The target is an SH3 domain-containing protein from Streptomyces, possibly represented here by a single domain. Its binding site combines an aspartate-rich loop, a short helix and neighbouring aromatic side chains.

Target sequence: MNTRSLTRVAATAAALAATVLIASPTAASAAPAAPRTAPARAALTSVYIWATGVNVRHDGADADCVFYPSRGTCPTVVATVSRTTAQAHCQREGETIRDSGYSNRWWTLVELADGRVGWVNNIYIQGGEKIAGVPDCSW

The binder is an antibody Fv, starting from: VH: QVQLVQSGAEVKKPGASVKVSCKAFGYTSTNKRIHWVRQAPGQGLEWVGWIRLNSGDTNYAQKFQGRVTMTRDTSISTAYMELSRLRSDDTAVYYCARLTFDIFGPTLNDYWGQGTMVTVSS VL: DIQMTQSPSSVSASVGDRVTIACRASQSTNGLRNWYQQRPGKAPQLLIYAADKLQSGVPSRFSGSGSGTDFTLTINSLQPEDFATYYCQQSFEGIWTFGGGTKLEIK

Co-folded model of the target and the binder:
């Protein structure tokens, strides 16, 4: 005669462990009367713009801006950003910018979170003279 | 679809001025750079300069500095090139032109006006 | 102050011939380097861009090559419609510079 109660012990530890990587969104092609085929969308390299008051320059697909990024060829400032991440499409040589005893002739075509695209001189981007993991522009 | 259309041929005397227009049609943005190029009869292509339609900023080839003035009217998407103190060797076809590059193509596109013959003779 | 030297200034050739046209810039740049075809009484048309890239709709018998100061246009198996004048061009810092042109004439 008589019982001793058994105490049930259930401990569940939930392991933290899902890292969700979200692929860069593919631009949906619009079908206008003069179709523009979007390039194949590879995942873009994330870059960090470390400086403050950095102008992002794009001049409406002007070839002189695109083939030689500079303050003169790309006078249109589409955004001014500070200490922010952007997605890098490619990098290309352009005007040498000299700032605070440093210089850099490389420019990176960046895409901002809101979809605006433009050139930033690599002197303002965290990394070396050329940014690792960012391809050269294919043009 | 994108098209540059120029004003008609001009005949001028030495010492006069000429103003050529270039109107942009289609999907062309008003913040675009329009180049001017001339070609004397039987001769090569010669860059005159450019104007940016939205800002009015210009850049002229050294040869034309002081004689060329480029202006624009953004309300009608039109660029103008005026050449003053005309000489007989200014006789040429004057073209407006634009180069665009679609980074998502990628494709380069050239757009040329039909040309404007300017004849300078006594 | 960049100059573009284009050679030859003219060439006589037959249908089916291979023709090569050369262009030299006075200094090395990373500018946009193009080739144009111009028919009499018409505006120039882009043929090759960025030294070696064929414009859409241009026949594969046209090719471009080069880097630094020197670049070339080659026409393989010349056709009757290819008799025209050809210009090299550089776009650098928004400034356009043209070569002197090469008139390609039927022999």
């Amino acid at each position: 005669m008589n019982t001793r109660s058994l105490t049930r012990v259930a401990a569940t530890a939930a392991a933290l462990a899902a890292t969700v990587l979200i692929a860069s969104p593919t631009a949906a092609s619009a079908a206008p009367a003069a179709p523009r085929t979007a390039p194949a969308r590879a995942a873009l390299t994330s870059v960090y713009i470390w400086a403050t008051g950095v102008n992002v320059r794009h001049d409406g697909a002007d070839a002189d801006c695109v083939f030689y990024p500079s303050r003169g060829t790309c006078p249109t400032v589409v955004a001014t950003v500070s200490r922010t991440t952007a997605q890098a499409h490619c990098q290309r040589e352009g005007e040498t910018i000299r700032d605070s005893g440093y210089s850099n002739r490389w420019w990176t075509l960046v895409e901002l979170a809101d979809g605006r695209v433009g050139w930033v001189n690599n002197i303002y981007i965290q990394g070396g003279e050329k940014i690792a993991g960012v391809p050269d522009c294919s043009w | 679809q994108v098209q540059l259309v120029q004003s008609g041929a001009e005949v001028k005397k030495p010492g006069a001025s000429v103003k050529v227009s270039c109107k942009a049609f289609g999907y062309t943005s008003t913040n675009k750079r329009i180049h001017w190029v001339r070609q004397a009869p039987g001769q090569g292509l010669e860059w005159v300069g450019w104007i940016r339609l939205n800002s009015g900023d210009t850049n002229y080839a050294q040869k034309f500095q002081g004689r060329v003035t480029m202006t624009r009217d953004t309300s009608i998407s039109t660029a103008y090139m005026e050449l003053s103190r005309l000489r007989s060797d200014d006789t040429a076809v004057y073209y407006c032109a634009r180069l665009t590059f679609d980074i998502f193509g990628p494709t380069l596109n050239d757009y040329w006006g039909q040309g404007t013959m300017v004849t300078v003779s006594s | 102050d960049i100059q573009m030297t284009q050679s030859p200034s003219s060439v006589s050739a037959s249908v089916g011939d291979r023709v090569t046209i050369a262009c030299r810039a006075s200094q090395s740049t990373n500018g946009l380097r193009n080739w144009y075809q111009q028919r009499p009484g018409k505006a120039p048309q882009l043929l090759i861009y960025a030294a070696d890239k064929l414009q859409s709709g241009v026949p594969s018998r046209f090719s471009g090559s080069g880097s630094g100061t020197d670049f070339t246009l080659t026409i393989n198996s010349l056709q009757p419609e290819d008799f025209a004048t050809y210009y090299c061009q550089q776009s650098f810092e928004g400034i356009w510079t043209f070569g002197g042109g090469t008139k390609l004439e039927i022999k």

Numbering runs sequentially along each chain rather than following an antibody scheme. Binder residues are marked heavy-chain or light-chain, and all others belong to the target. All structures and binding effects described here are computed predictions, not measurements. Each trial modifies the baseline, meaning the best design so far.

## Trial 1

Problem: What does the charge reversal light-chain E93->R do in CDR-L3?

Solution: Predicted binding is about the same, so the baseline stays. Glutamate lies against target Y68 and hydrogen-bonds to it, whereas arginine keeps only the packing. Heavy-chain R52 gains a hydrogen bond to the T73 backbone. A negative charge seems unnecessary at this position.

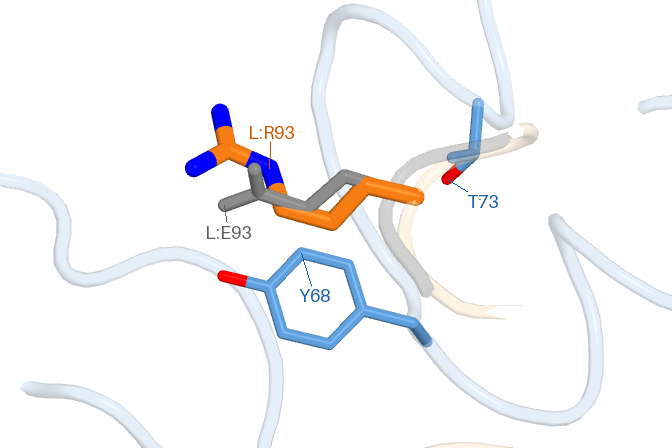
Light-chain E93->R, with the old side chain gray, the new one orange, and target Y68 and T73 blue. Dashes in these pictures mark polar contacts in a single prediction; only those that persist from model to model count as bonds in the text.

## Trial 2

Problem: How does the larger ring of heavy-chain Y27->W fare in CDR-H1?

Solution: The variant is predicted to bind much as before and is not kept. Neither ring makes lasting contact with the target. Nearby heavy-chain N31 gains hydrogen bonds to D59 and T76, without evident benefit.

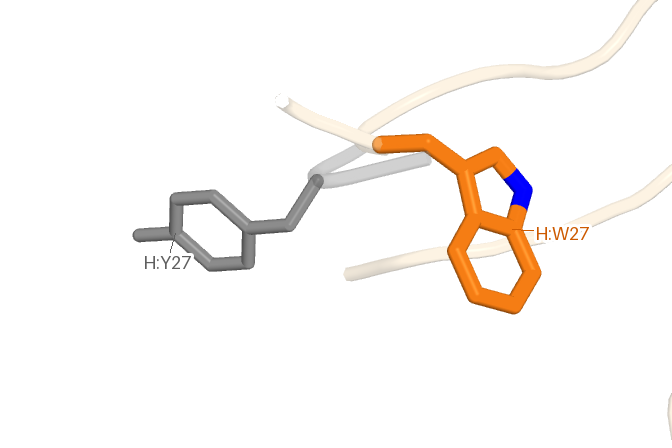
Heavy-chain Y27->W, with the old binder laid onto the new pose and no target residue close enough to draw.

## Trial 3

Problem: What follows from heavy-chain F104->Q / light-chain E93->R, in CDR-H3 and CDR-L3?

Solution: The pair makes no real difference to predicted binding, and the baseline stands. The phenylalanine only brushes the target, at T37, A38, P39 and H89, and glutamine merely grazes R4, so there may be little to lose. Arginine this time preserves both the packing and the hydrogen bond with Y68, and heavy-chain R52 again reaches the T73 backbone.

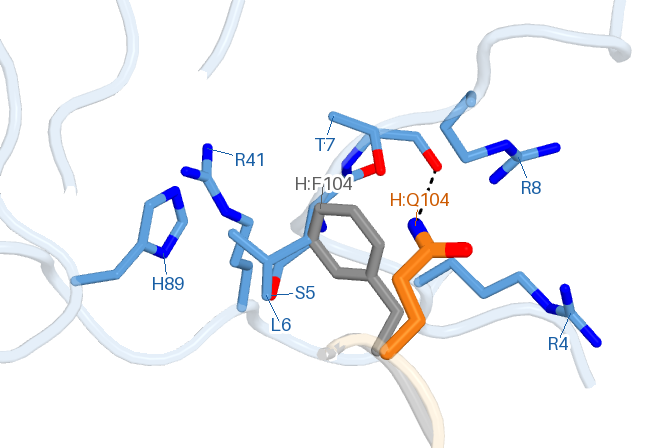
Heavy-chain F104->Q, with target residues including R4, R41 and H89.

## Trial 4

Problem: Light-chain F92->Y adds a hydroxyl to a CDR-L3 ring. What is the effect?

Solution: This design is predicted to bind better and becomes the baseline. Both rings rest against target Y68, so the local contact does not explain the gain. Elsewhere, heavy-chain R33 adds a salt bridge to D59 and heavy-chain F104 settles against H89, while light-chain E93 loses its hydrogen bond to Y68. The benefit may come from a small adjustment across the interface.

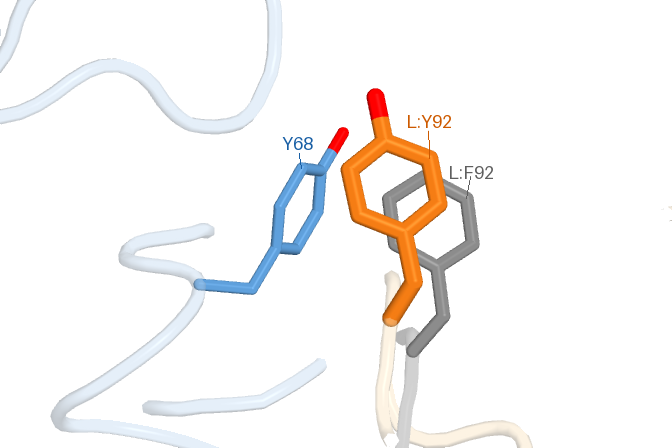
Light-chain F92->Y beside target Y68.

## Trial 5

Problem: How does shortening side chains in CDR-H3 and CDR-L3, through heavy-chain L99->V / light-chain E93->D, affect the design?

Solution: Predicted binding is worse, and neither replacement is kept. Valine retains leucine's backbone hydrogen bond with A63 and adds packing there. Aspartate stays against Y68 and gains a hydrogen bond to S70, while heavy-chain L108 meets F67. These added contacts do not account for the decline, and neither replacement can be singled out.

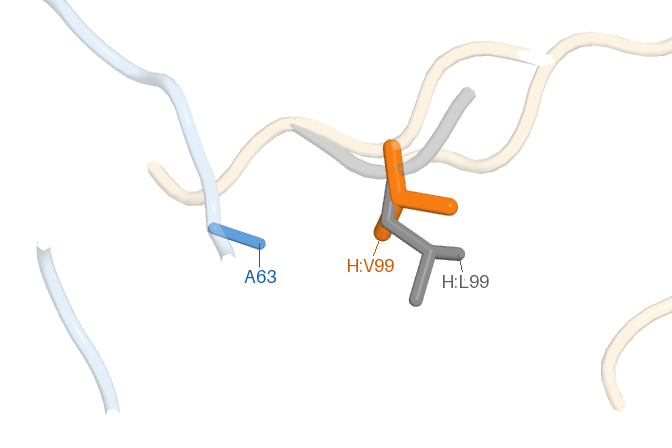
Heavy-chain L99->V beside target A63.

## Trial 6

Problem: What happens when light-chain S91->N exchanges a hydroxyl for an amide in CDR-L3?

Solution: The variant is predicted to bind worse, so serine stays. Both side chains hydrogen-bond to D64, but heavy-chain R33 loses its salt bridge to D59. Accommodating the larger amide may disturb the polar network around the acidic loop.

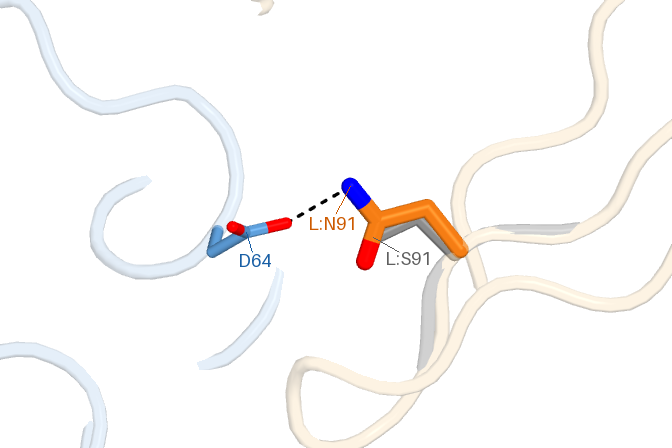
Light-chain S91->N beside target D64.

## Trial 7

Problem: How does heavy-chain R33->K / heavy-chain D110->A, in CDR-H1 and CDR-H3, compare with the baseline?

Solution: It is predicted to bind better, and both replacements are carried forward. Lysine keeps arginine's packing and salt bridges with D62 and D64, but gives up the links to D59 and the T73 backbone. Heavy-chain position 110 has no lasting target contact in either form.

Heavy-chain R98, however, now forms a salt bridge with D62. Removing an aspartate from its loop may free it to do so, although the two replacements' contributions cannot be separated.

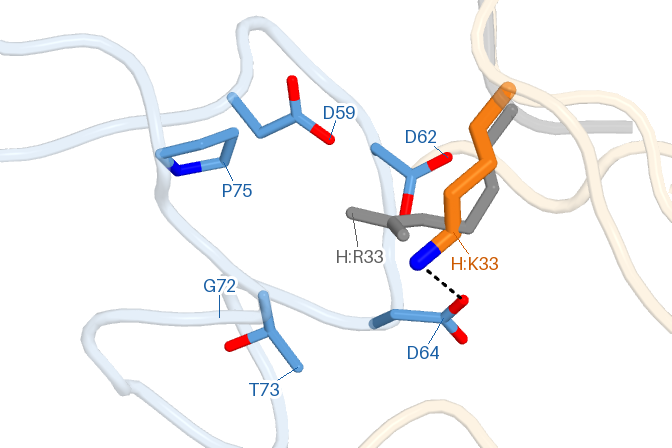
Heavy-chain R33->K, with target residues including D59, D62, D64 and T73.

## Trial 8

Problem: Heavy-chain K33->N / light-chain E93->L makes two charged positions neutral. What results?

Solution: Far worse binding is predicted, and the baseline stays. Asparagine only skims D62, without lysine's salt bridges, and leucine leaves Y68 to graze T73. Heavy-chain R98 loses its bridge to D62, and light-chain N30 its hydrogen bond to the backbone of target E93. New packing against W139 and F67 apparently cannot compensate. Lost charge pairing is a plausible cause, though either replacement could contribute.

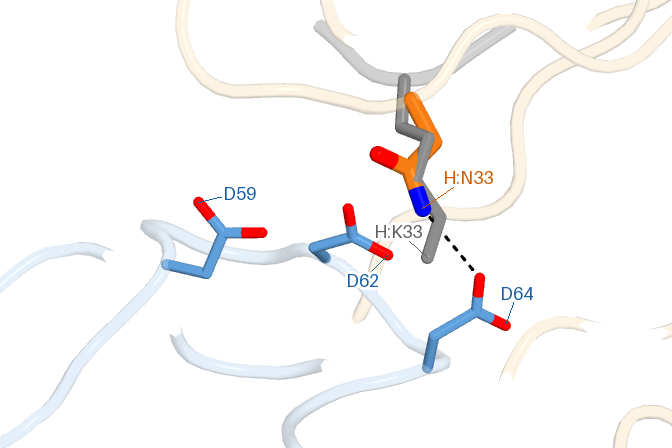
Heavy-chain K33->N, with target D59, D62 and D64.

## Trial 9

Problem: What does light-chain E93->R do on the current baseline?

Solution: Predicted binding hardly changes, so glutamate remains. Its hydrogen bond to Y68, present again in this baseline, disappears with arginine, while the packing survives. As in trial 1, that bond looks dispensable when a long side chain still lies against the ring.

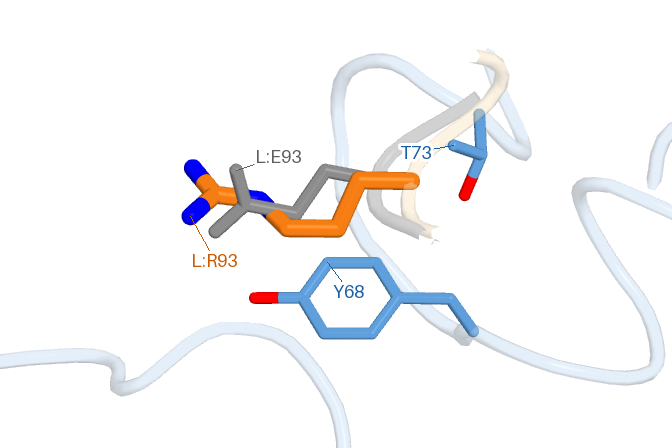
Light-chain E93->R, with target Y68 and T73.

## Trial 10

Problem: Heavy-chain I103->V trims one carbon from a CDR-H3 side chain. How does the design respond?

Solution: It is predicted to bind about equally well, and isoleucine is retained. Valine still nestles against V66 and W139 and also meets L109, while heavy-chain F104 picks up V117. This hydrophobic patch appears to accept either branched side chain.

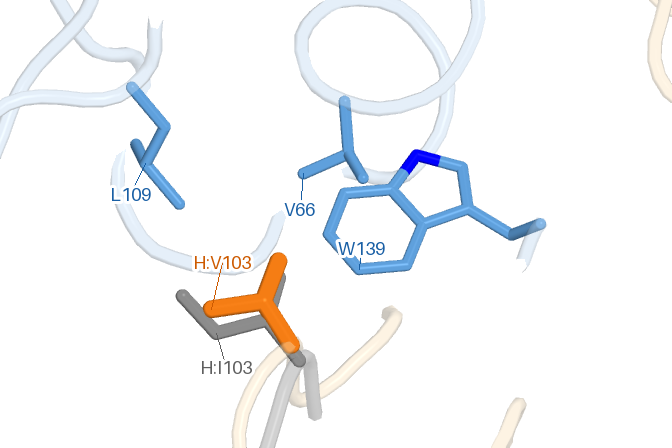
Heavy-chain I103->V, with target V66, L109 and W139.

## Trial 11

Problem: What comes of placing an indole ring in CDR-H3 with heavy-chain L99->W?

Solution: The design is predicted to bind far worse and is set aside. Tryptophan presses against A63, but the backbone hydrogen bond to that residue is gone. Heavy-chain R98 also loses D62 and heavy-chain T100 loses A61, while new packing appears at target R41 and E93. The bulky ring probably displaces this stretch of CDR-H3 from its close fit.

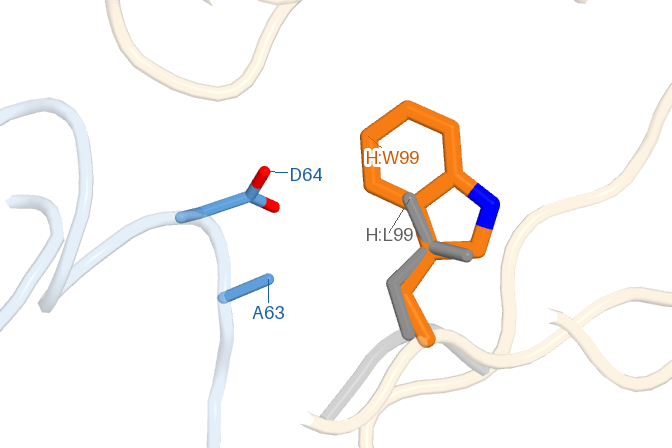
Heavy-chain L99->W, with target A63 and D64.

## Trial 12

Problem: Heavy-chain R98->W / light-chain N30->R removes an arginine from CDR-H3 and puts one in CDR-L1. What is the net effect?

Solution: Predicted binding is worse, leaving the baseline unchanged. Tryptophan trades the D62 salt bridge for packing on A61 and a hydrogen bond to its backbone. The new arginine keeps the backbone link to target R92 and forms a salt bridge with target E93 in place of a hydrogen bond, but approaches the positive R105. Light-chain A50 gains F67, while heavy-chain H35 loses its bond to D64. Reduced contact with the aspartates, charge repulsion or both could be responsible.

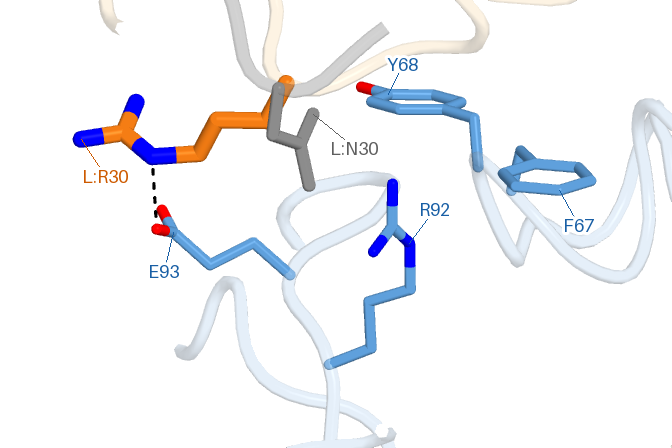
Light-chain N30->R, with target F67, Y68, R92 and E93.

## Trial 13

Problem: How does heavy-chain R52->Y / light-chain W96->K, in CDR-H2 and CDR-L3, turn out?

Solution: This pair is predicted to bind far worse and is dropped. Tyrosine keeps the contacts with P75 and the T73 backbone and hydrogen-bonds to D62, but loses the D59 salt bridge and the bond to G72. Lysine replaces tryptophan's hydrogen bond to D64 with a salt bridge, yet light-chain S91 loses D64 and heavy-chain R98 loses D62. A new charge pair apparently cannot offset the disrupted network, though neither replacement is tested alone.

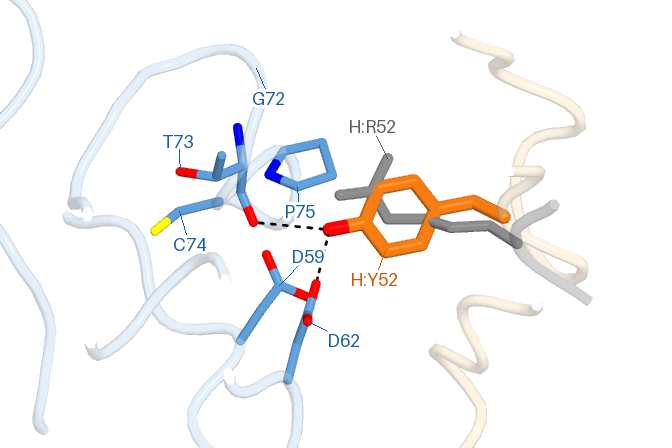
Heavy-chain R52->Y, with target residues including D59, D62, T73 and P75.

## Trial 14

Problem: What is the effect of heavy-chain R52->M / light-chain L32->E, in CDR-H2 and CDR-L1?

Solution: Predicted binding is far worse, so neither is adopted. Methionine only brushes D59, giving up arginine's salt bridge and its contacts with G72, T73 and P75. Glutamate lies against F67 as leucine does, but brings negative charge close to D64. Heavy-chain R98 loses D62, while extra packing appears at L109, W139 and F67. Both replacements make the binder less positive, which probably suits this acidic site poorly.

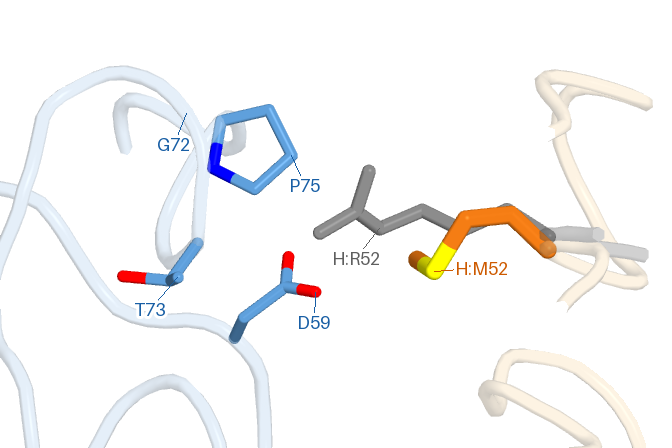
Heavy-chain R52->M, with target D59, G72, T73 and P75.

## Trial 15

Problem: What does heavy-chain K33->N do by itself?

Solution: The variant is predicted to bind far worse, and lysine stays. Asparagine hydrogen-bonds to D62 and D64 but cannot form salt bridges, and heavy-chain R98 again loses D62. This replacement alone could therefore explain trial 8. Neutral hydrogen bonds seem a poor substitute for positive charge here.

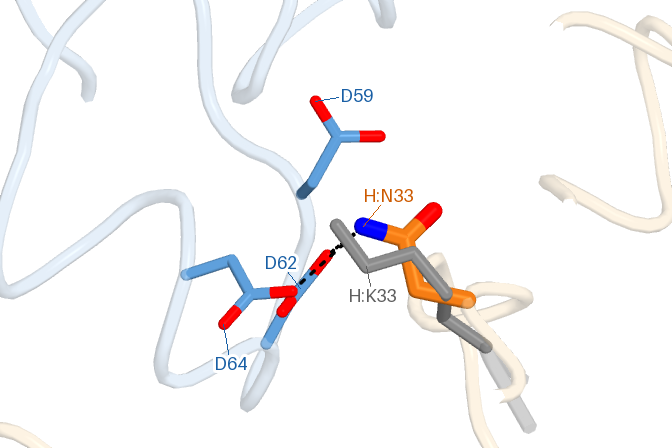
Heavy-chain K33->N beside target D59, D62 and D64.

## The best design

The design from trial 7 is the overall best, carrying heavy-chain R33->K / heavy-chain D110->A / light-chain F92->Y. It is predicted to bind far better than the start, and its interface is modelled with confidence.

Final sequence: VH: QVQLVQSGAEVKKPGASVKVSCKAFGYTSTNKKIHWVRQAPGQGLEWVGWIRLNSGDTNYAQKFQGRVTMTRDTSISTAYMELSRLRSDDTAVYYCARLTFDIFGPTLNAYWGQGTMVTVSS VL: DIQMTQSPSSVSASVGDRVTIACRASQSTNGLRNWYQQRPGKAPQLLIYAADKLQSGVPSRFSGSGSGTDFTLTINSLQPEDFATYYCQQSYEGIWTFGGGTKLEIK

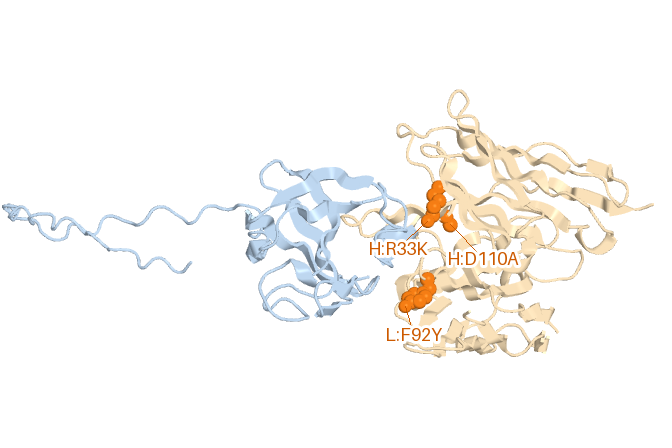
The whole final complex, with the target pale blue, the binder pale orange and side chains that differ from the start as orange spheres.

## What this target wants

The predictions favor positive side chains facing the target's aspartates: heavy-chain K33 at D62 and D64, heavy-chain R98 at D62, and heavy-chain R52 at D59. Only the first is tested by a lone replacement. Heavy-chain H35 and light-chain S91 and W96 surround D64 with hydrogen bonds, and the small serine is preferred to asparagine.

Beside this network, hydrophobic side chains are favored. Heavy-chain F101, I103 and L108, with light-chain L32, cover V66, F67 and W139, while heavy-chain L99 and F101 hydrogen-bond backbone to backbone with the target. Against Y68, tyrosine is preferred to phenylalanine at light-chain position 92, and light-chain position 93 accepts glutamate or arginine.

The predictions argue against removing positive charge from the acidic site, placing negative charge near D64, or crowding heavy-chain position 99 with a large ring, even when new contacts appear elsewhere.